Single swaps in a minibinder against a Streptomyces anti-sigma factor antagonist

The starting design was an 80-residue minibinder with three helices, and it had no reliably predicted position on its target, a Streptomyces anti-sigma factor antagonist. Structures and effects on binding were all computed, not measured. Each variant carried one swap in the binder and was compared with the working design, the best obtained up to then.

Target sequence: MTDVPATLHLTVHHPRPGLAIATVAGDMDTRTADTLRREASGIIEQGCPHLVLDLAQVGFCDSAGLSALIGLWHATQALGGALGLADVPDRLMRMLVLTGVDAVLPVHANAAEALTTMTHGPSTSTAAHGSITHPSAGDGSGEPTGV

Starting binder sequence: MRRREEEDELEERLLEKLQKVFDRLKKKFGGEDLRELRRVVQDFIKDLAEADRNGADREDHVRAFKKYIEDLEELIERSR

A model of the two together, with the target as the first chain:
Amino acid sequence: MTDVPATLHLTVHHPRPGLAIATVAGDMDTRTADTLRREASGIIEQGCPHLVLDLAQVGFCDSAGLSALIGLWHATQALGGALGLADVPDRLMRMLVLTGVDAVLPVHANAAEALTTMTHGPSTSTAAHGSITHPSAGDGSGEPTGV
Amino acid sequence: MRRREEEDELEERLLEKLQKVFDRLKKKFGGEDLRELRRVVQDFIKDLAEADRNGADREDHVRAFKKYIEDLEELIERSR
Repeated sequence: MTDVPATLHLTVHHPRPGLAIATVAGDMDTRTADTLRREASGIIEQGCPHLVLDLAQVGFCDSAGLSALIGLWHATQALGGALGLADVPDRLMRMLVLTGVDAVLPVHANAAEALTTMTHGPSTSTAAHGSITHPSAGDGSGEPTGV
Repeated sequence: MRRREEEDELEERLLEKLQKVFDRLKKKFGGEDLRELRRVVQDFIKDLAEADRNGADREDHVRAFKKYIEDLEELIERSR
């Protein structure tokens, strides 16, 4: 295992079974997108299909970083999980809004809020009664994605 | 880090152009013609997902963004 000075680093916590919070530090660009994909996919495949990416320490993100986020979202969906973003920096938030990706990648103010939402999501708050299928988010974010 | 100068400059110009186009769309449409905008957005998201799945290079990503900008500009022109 050769250490190379990284422009991207993940610090992972497992606050509950099946869910991980990964704090991403550095840049998410052409040089680092493969590292992001590989490390985050590893977390998902090792038993955490629900993943929160805490992006408070991300400095720069380009189209390769954005594309990697979409790919990770698909990976969580393939395993019946979900991908959430937290603490999204202004530049990336602009990219998400301008591209409409915020319609498929839930954005949370912080990792604690993301954890609460993903742990007690709309479909699980009444587990004793069985789940109601909720094919899309029930909040009004759908209408803003058109703008 | 030094390689990022060229990539940053290209991406920044595309993002600036996208922002200007988006701002024009918001003023032009007034939020009324959302169906066609939604379709353009969904096509772009699909293009990015396919690029990631296929291990696309930088040129593939730039092409997807250029197409998205062109589709948005078309919506602006049709709203006149």

Variant 1. E was changed to Q at position 12, in helix 1, where no contacts could yet be assigned. Relative to the starting design, the predicted interaction was weaker. The swap removed a negative charge, but the binder's placement remained too uncertain to show why that mattered.

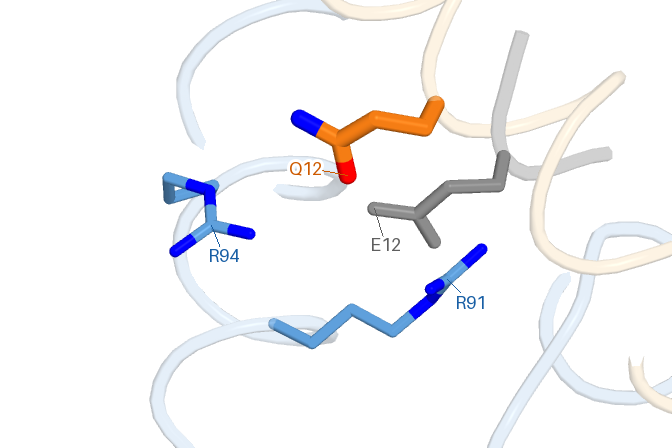
E to Q at position 12 with target R91 and R94; in the close-ups, old side chains are gray, new ones orange and target residues blue. These views use one predicted model apiece and draw its polar contacts as dashes; only those that persist from model to model count as bonds in the text.

Variant 2. L was changed to D at position 48, in helix 2, also without known contacts. Scoring suggested poorer binding. Placement stayed uncertain, though a short, charged side chain may have been a poor substitute for a hydrophobic one.

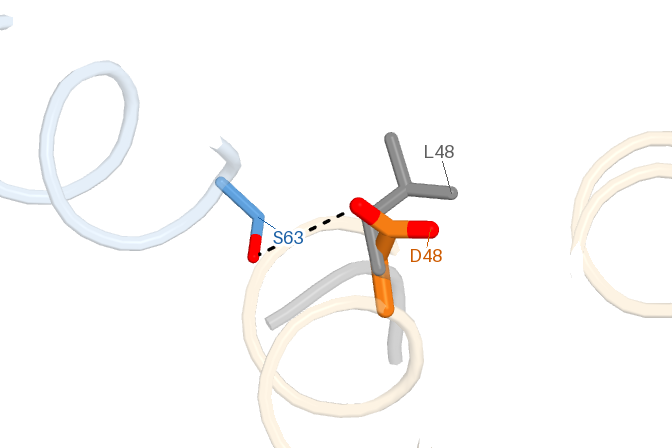
L to D at position 48 with target S63, the old binder superposed on the new pose.

Variant 3. L was changed to H at position 18, in helix 1, whose partners were unknown. With histidine in place, the target was predicted to be engaged less well. No dependable pose emerged; the polar ring possibly disrupted hydrophobic packing.

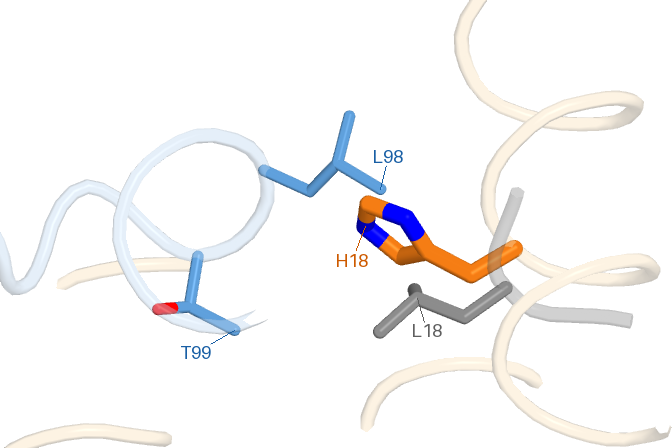
L to H at position 18 with target L98 and T99.

Variant 4. D was changed to S at position 52, in helix 2, again without assignable contacts. Predicted affinity was neither gained nor lost. The binder was still not clearly docked, and the aspartate was retained.

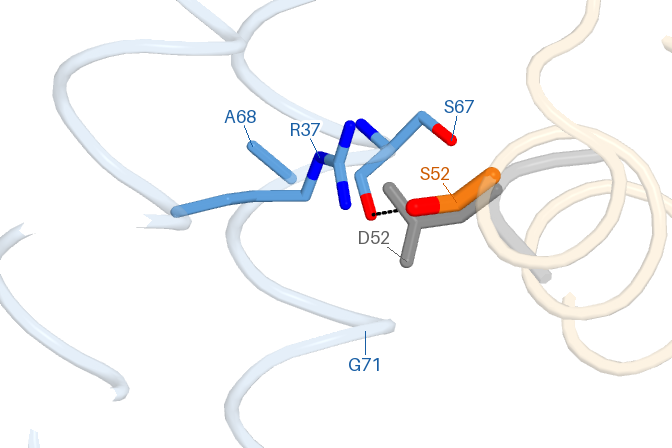
D to S at position 52 with target R37, S67, A68 and G71.

Variant 5. H was changed to Y at position 61, in helix 3, which had no established partners. The larger ring weakened the modelled interaction. With the pose unresolved, no contact could account for this.

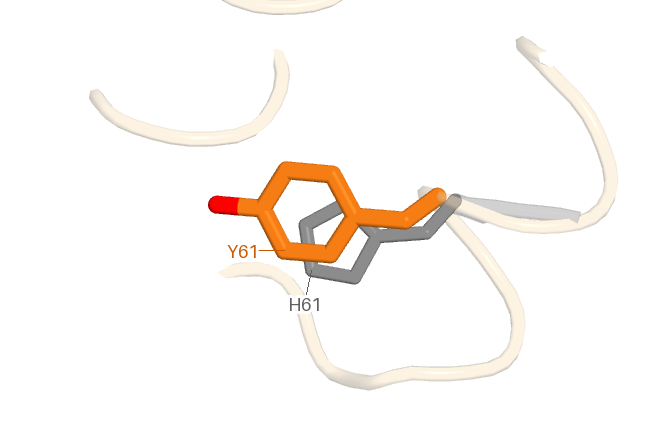
H to Y at position 61, the old binder superposed on the new pose, with no target residue close enough to draw.

Variant 6. Q was changed to W at position 19, a helix 1 site without defined contacts. The calculation suggested poorer binding. The bulky indole brought no settled pose, leaving the cause open.

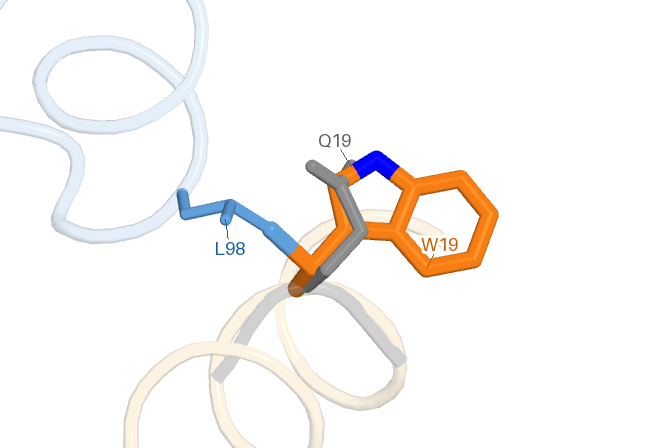
Q to W at position 19 with target L98, the old binder superposed on the new pose.

Variant 7. Y was changed to L at position 68, in helix 3, likewise without known partners. The target was engaged worse in the prediction. Leucine lacks tyrosine's ring and hydroxyl, but the uncertain docking could not show whether either loss was responsible.

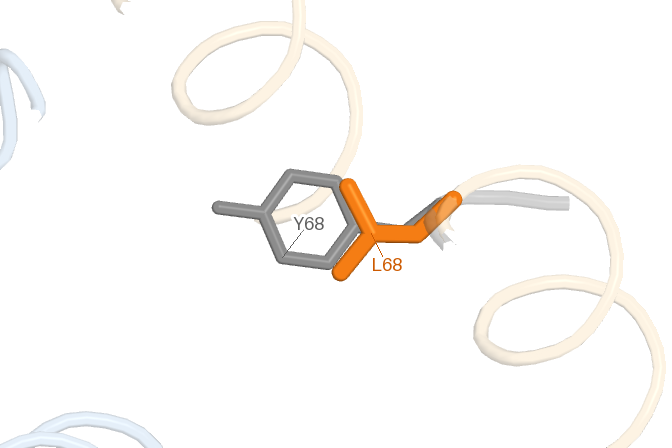
Y to L at position 68, the old binder superposed on the new pose, with no target residue close enough to draw.

Variant 8. G was changed to R at position 55, in the loop between helices 2 and 3, where no contacts had been established. Predicted affinity was gained, and this became the working design. The binder now had a well-defined pose, in which R55 formed a salt bridge with target D34 and packed against target R37. The bridge probably helped anchor the loop, despite the like charge of R37.

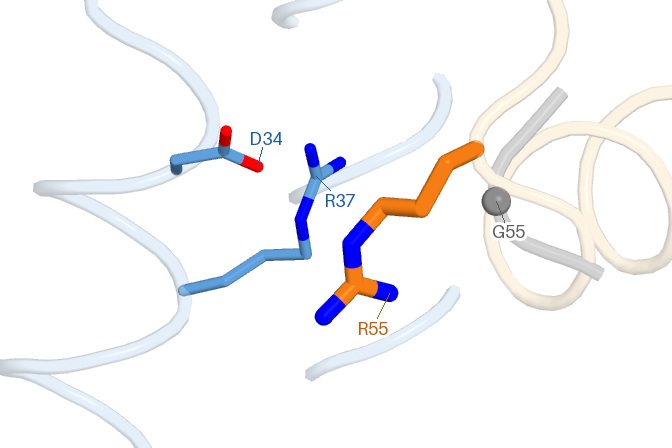
G to R at position 55 with target D34 and R37.

Variant 9. H was changed to N at position 61, where histidine packed on target S63 and A64 and hydrogen-bonded to S67. Relative to the working design, the predicted interaction was far weaker. The defined pose was lost, perhaps because the smaller, polar asparagine could not replace the ring's packing.

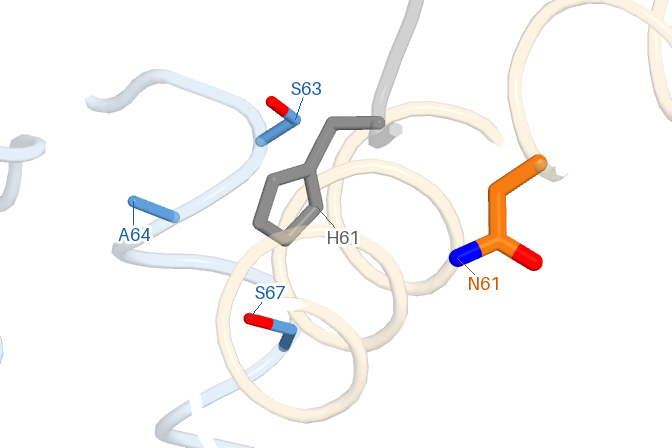
N in place of H at position 61 with target S63, A64 and S67, the variant superposed on the earlier pose.

Variant 10. F was changed to Y at position 22, in helix 1, where phenylalanine packed on target L98. Scoring suggested much better binding, and the swap was carried forward. Tyrosine kept that packing, while binder E12 gained a salt bridge with target R94. The added hydroxyl had no identified partner, so the benefit may have come indirectly, from better seating of helix 1.

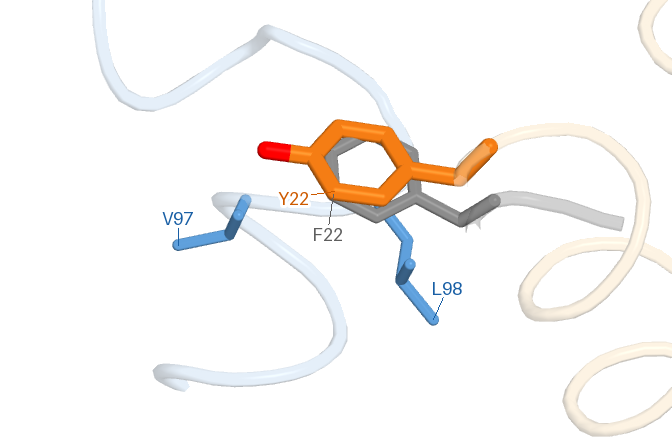
F to Y at position 22 with target V97 and L98.

Variant 11. E was changed to I at position 12, where glutamate now formed salt bridges with target R91 and R94. With isoleucine in place, the target was predicted to be engaged far worse. The binder no longer docked reliably, probably because an uncharged side chain could not pair with the arginines.

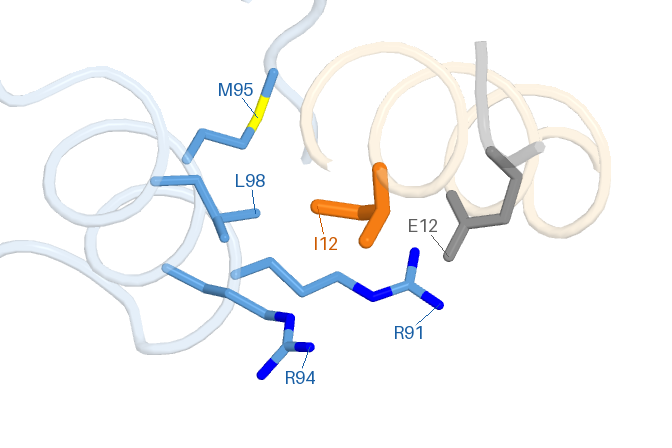
E to I at position 12 with target R91, R94, M95 and L98.

Variant 12. L was changed to M at position 48, where leucine packed on target L66 and I70. Computed affinity rose, and the variant became the working design. Methionine kept these contacts, reached target S63 and S67, and made a hydrogen bond involving backbone with S67, as did binder D52. Binder F44 gained packing on target L66 and V101, although binder H61 lost its hydrogen bond to S67 and binder F65 its packing on S63. A longer, flexible hydrophobic chain apparently fitted this patch better, consistent with the earlier result for aspartate.

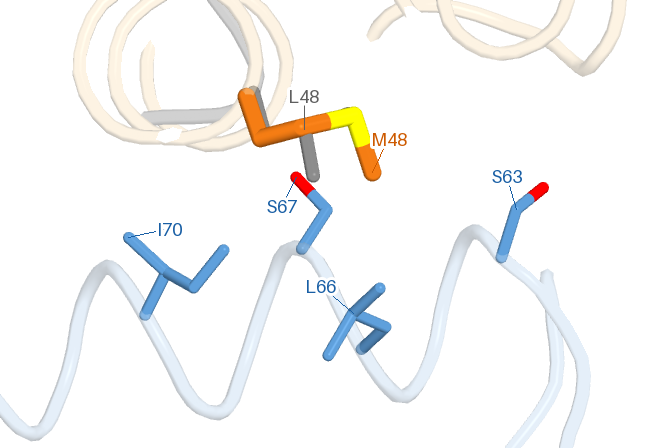
L to M at position 48 with target S63, L66, S67 and I70.

Variant 13. H was changed to L at position 61, where histidine now hydrogen-bonded to target S63 and packed on S63, A64 and S67. The predicted interaction was neither stronger nor weaker, and histidine stayed. Leucine still packed on S63 and A64, while binder F65 regained contact with S63 and binder Q19 hydrogen-bonded to target R94. Taken with asparagine and tyrosine, this suggested that medium-sized packing bulk mattered more here than hydrogen bonding.

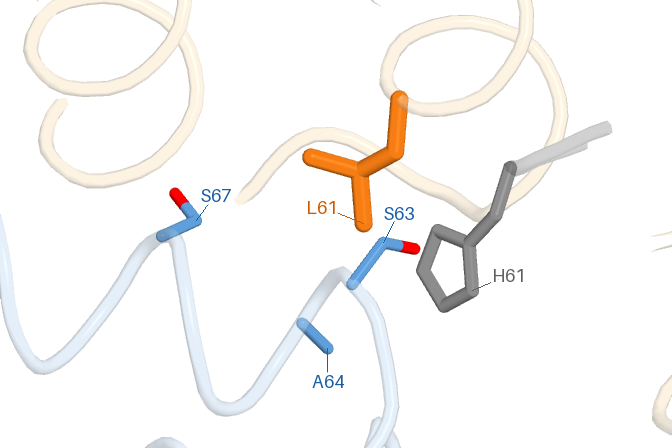
H to L at position 61 with target S63, A64 and S67.

Variant 14. E was changed to A at position 77, late in helix 3, where glutamate made no persistent contact with the target. The calculation suggested much poorer binding. The pose became uncertain, which the contacts did not explain.

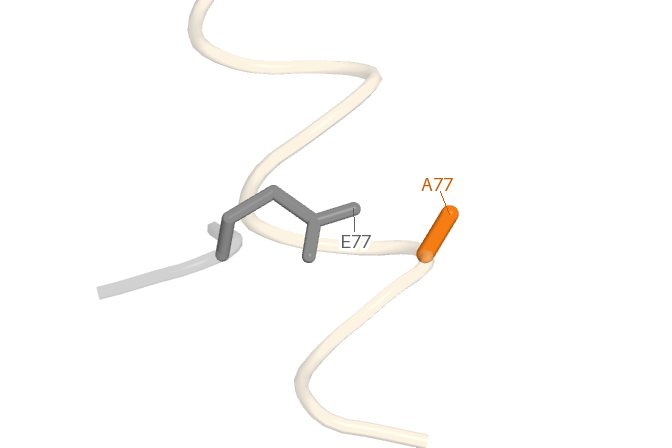
E to A at position 77, the variant superposed on the earlier pose, with no target residue close enough to draw.

Variant 15. E was changed to V at position 12, where glutamate still bridged target R91 and R94. Modelled engagement was far worse than with the working design. Reliable docking was again lost. Glutamine, isoleucine and valine all lack the negative charge, making its removal the likeliest common cause.

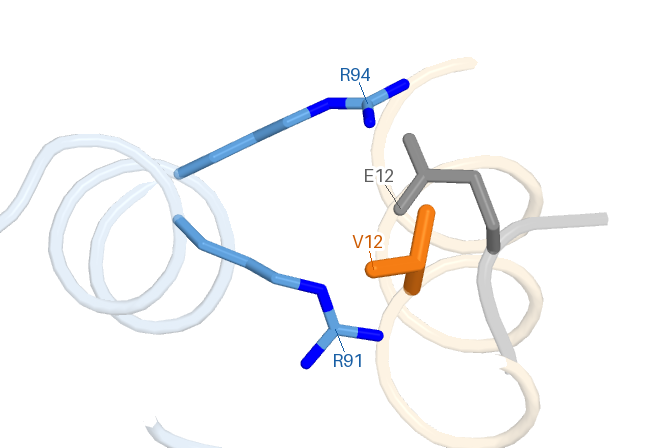
E to V at position 12 with target R91 and R94, the variant superposed on the earlier pose.

Variant 16. I was changed to T at position 45, in helix 2, where isoleucine packed on target V101 and V104. Predicted affinity was essentially unchanged, and isoleucine was kept. Threonine only grazed target I70, H74 and V101. New contacts may have compensated: binder A49 packed on target H74, and binder Q19 and H61 hydrogen-bonded to target R94 and S67, respectively.

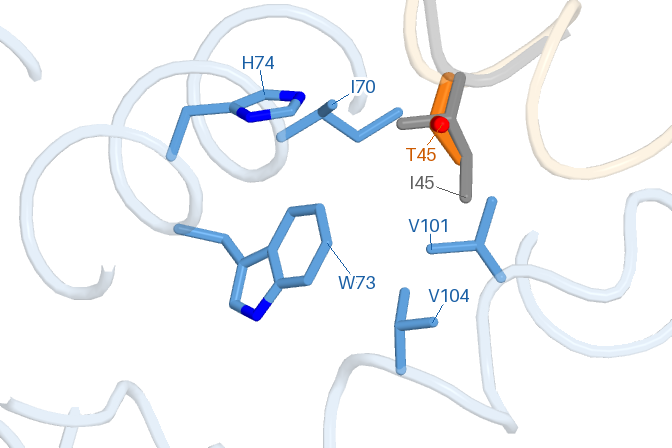
I to T at position 45 with target I70, W73, H74, V101 and V104.

Variant 17. D was changed to Q at position 52, where aspartate packed on target R37 and S67, with a salt bridge to the former and a backbone hydrogen bond with the latter. The computed interaction was about as strong as before, so the swap was not adopted. Glutamine kept only the packing, while binder Q19 gained a hydrogen bond to target R94. As with serine, the charge here appeared dispensable.

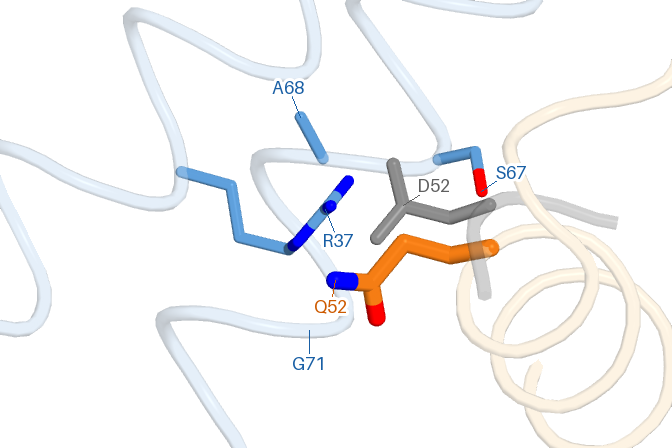
D to Q at position 52 with target R37, S67, A68 and G71.

The best design overall was variant 12, combining G to R at position 55, F to Y at position 22 and L to M at position 48. It had a confidently modelled interface and was predicted to bind far better than the starting design.

Final binder sequence: MRRREEEDELEERLLEKLQKVYDRLKKKFGGEDLRELRRVVQDFIKDMAEADRNRADREDHVRAFKKYIEDLEELIERSR

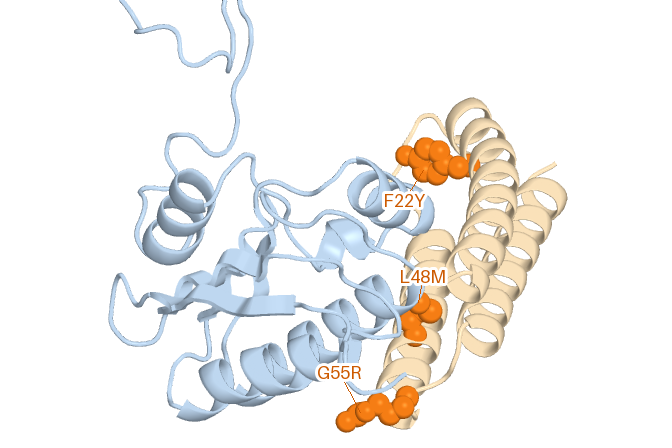
The final complex, with the target pale blue, the binder pale orange and side chains differing from the start as orange spheres.

The predictions favored hydrophobic packing flanked by complementary charges. Binder L15, L18 and Y22 covered target M95, V97 and L98, with tyrosine preferred over phenylalanine at position 22. Binder F44, I45 and M48 covered target L66, I70, V101 and V104, with flexible methionine preferred at position 48, while binder F65 and Y68 rested on target T99. The best-supported charges were glutamate at binder position 12, facing target R91 and R94, and arginine at position 55, facing target D34. Binder R4, E11 and R58 also formed salt bridges, with target D29, R91 and D62 respectively, but were not varied.

Position 61 favored a medium-sized side chain, histidine or leucine, while position 45 tolerated threonine and position 52 neutral polar residues. The predictions argued against removing the charge at position 12, asparagine at 61 and alanine at 77. With less structural support, they also disfavored histidine at 18, tryptophan at 19, aspartate at 48, tyrosine at 61 and leucine at 68.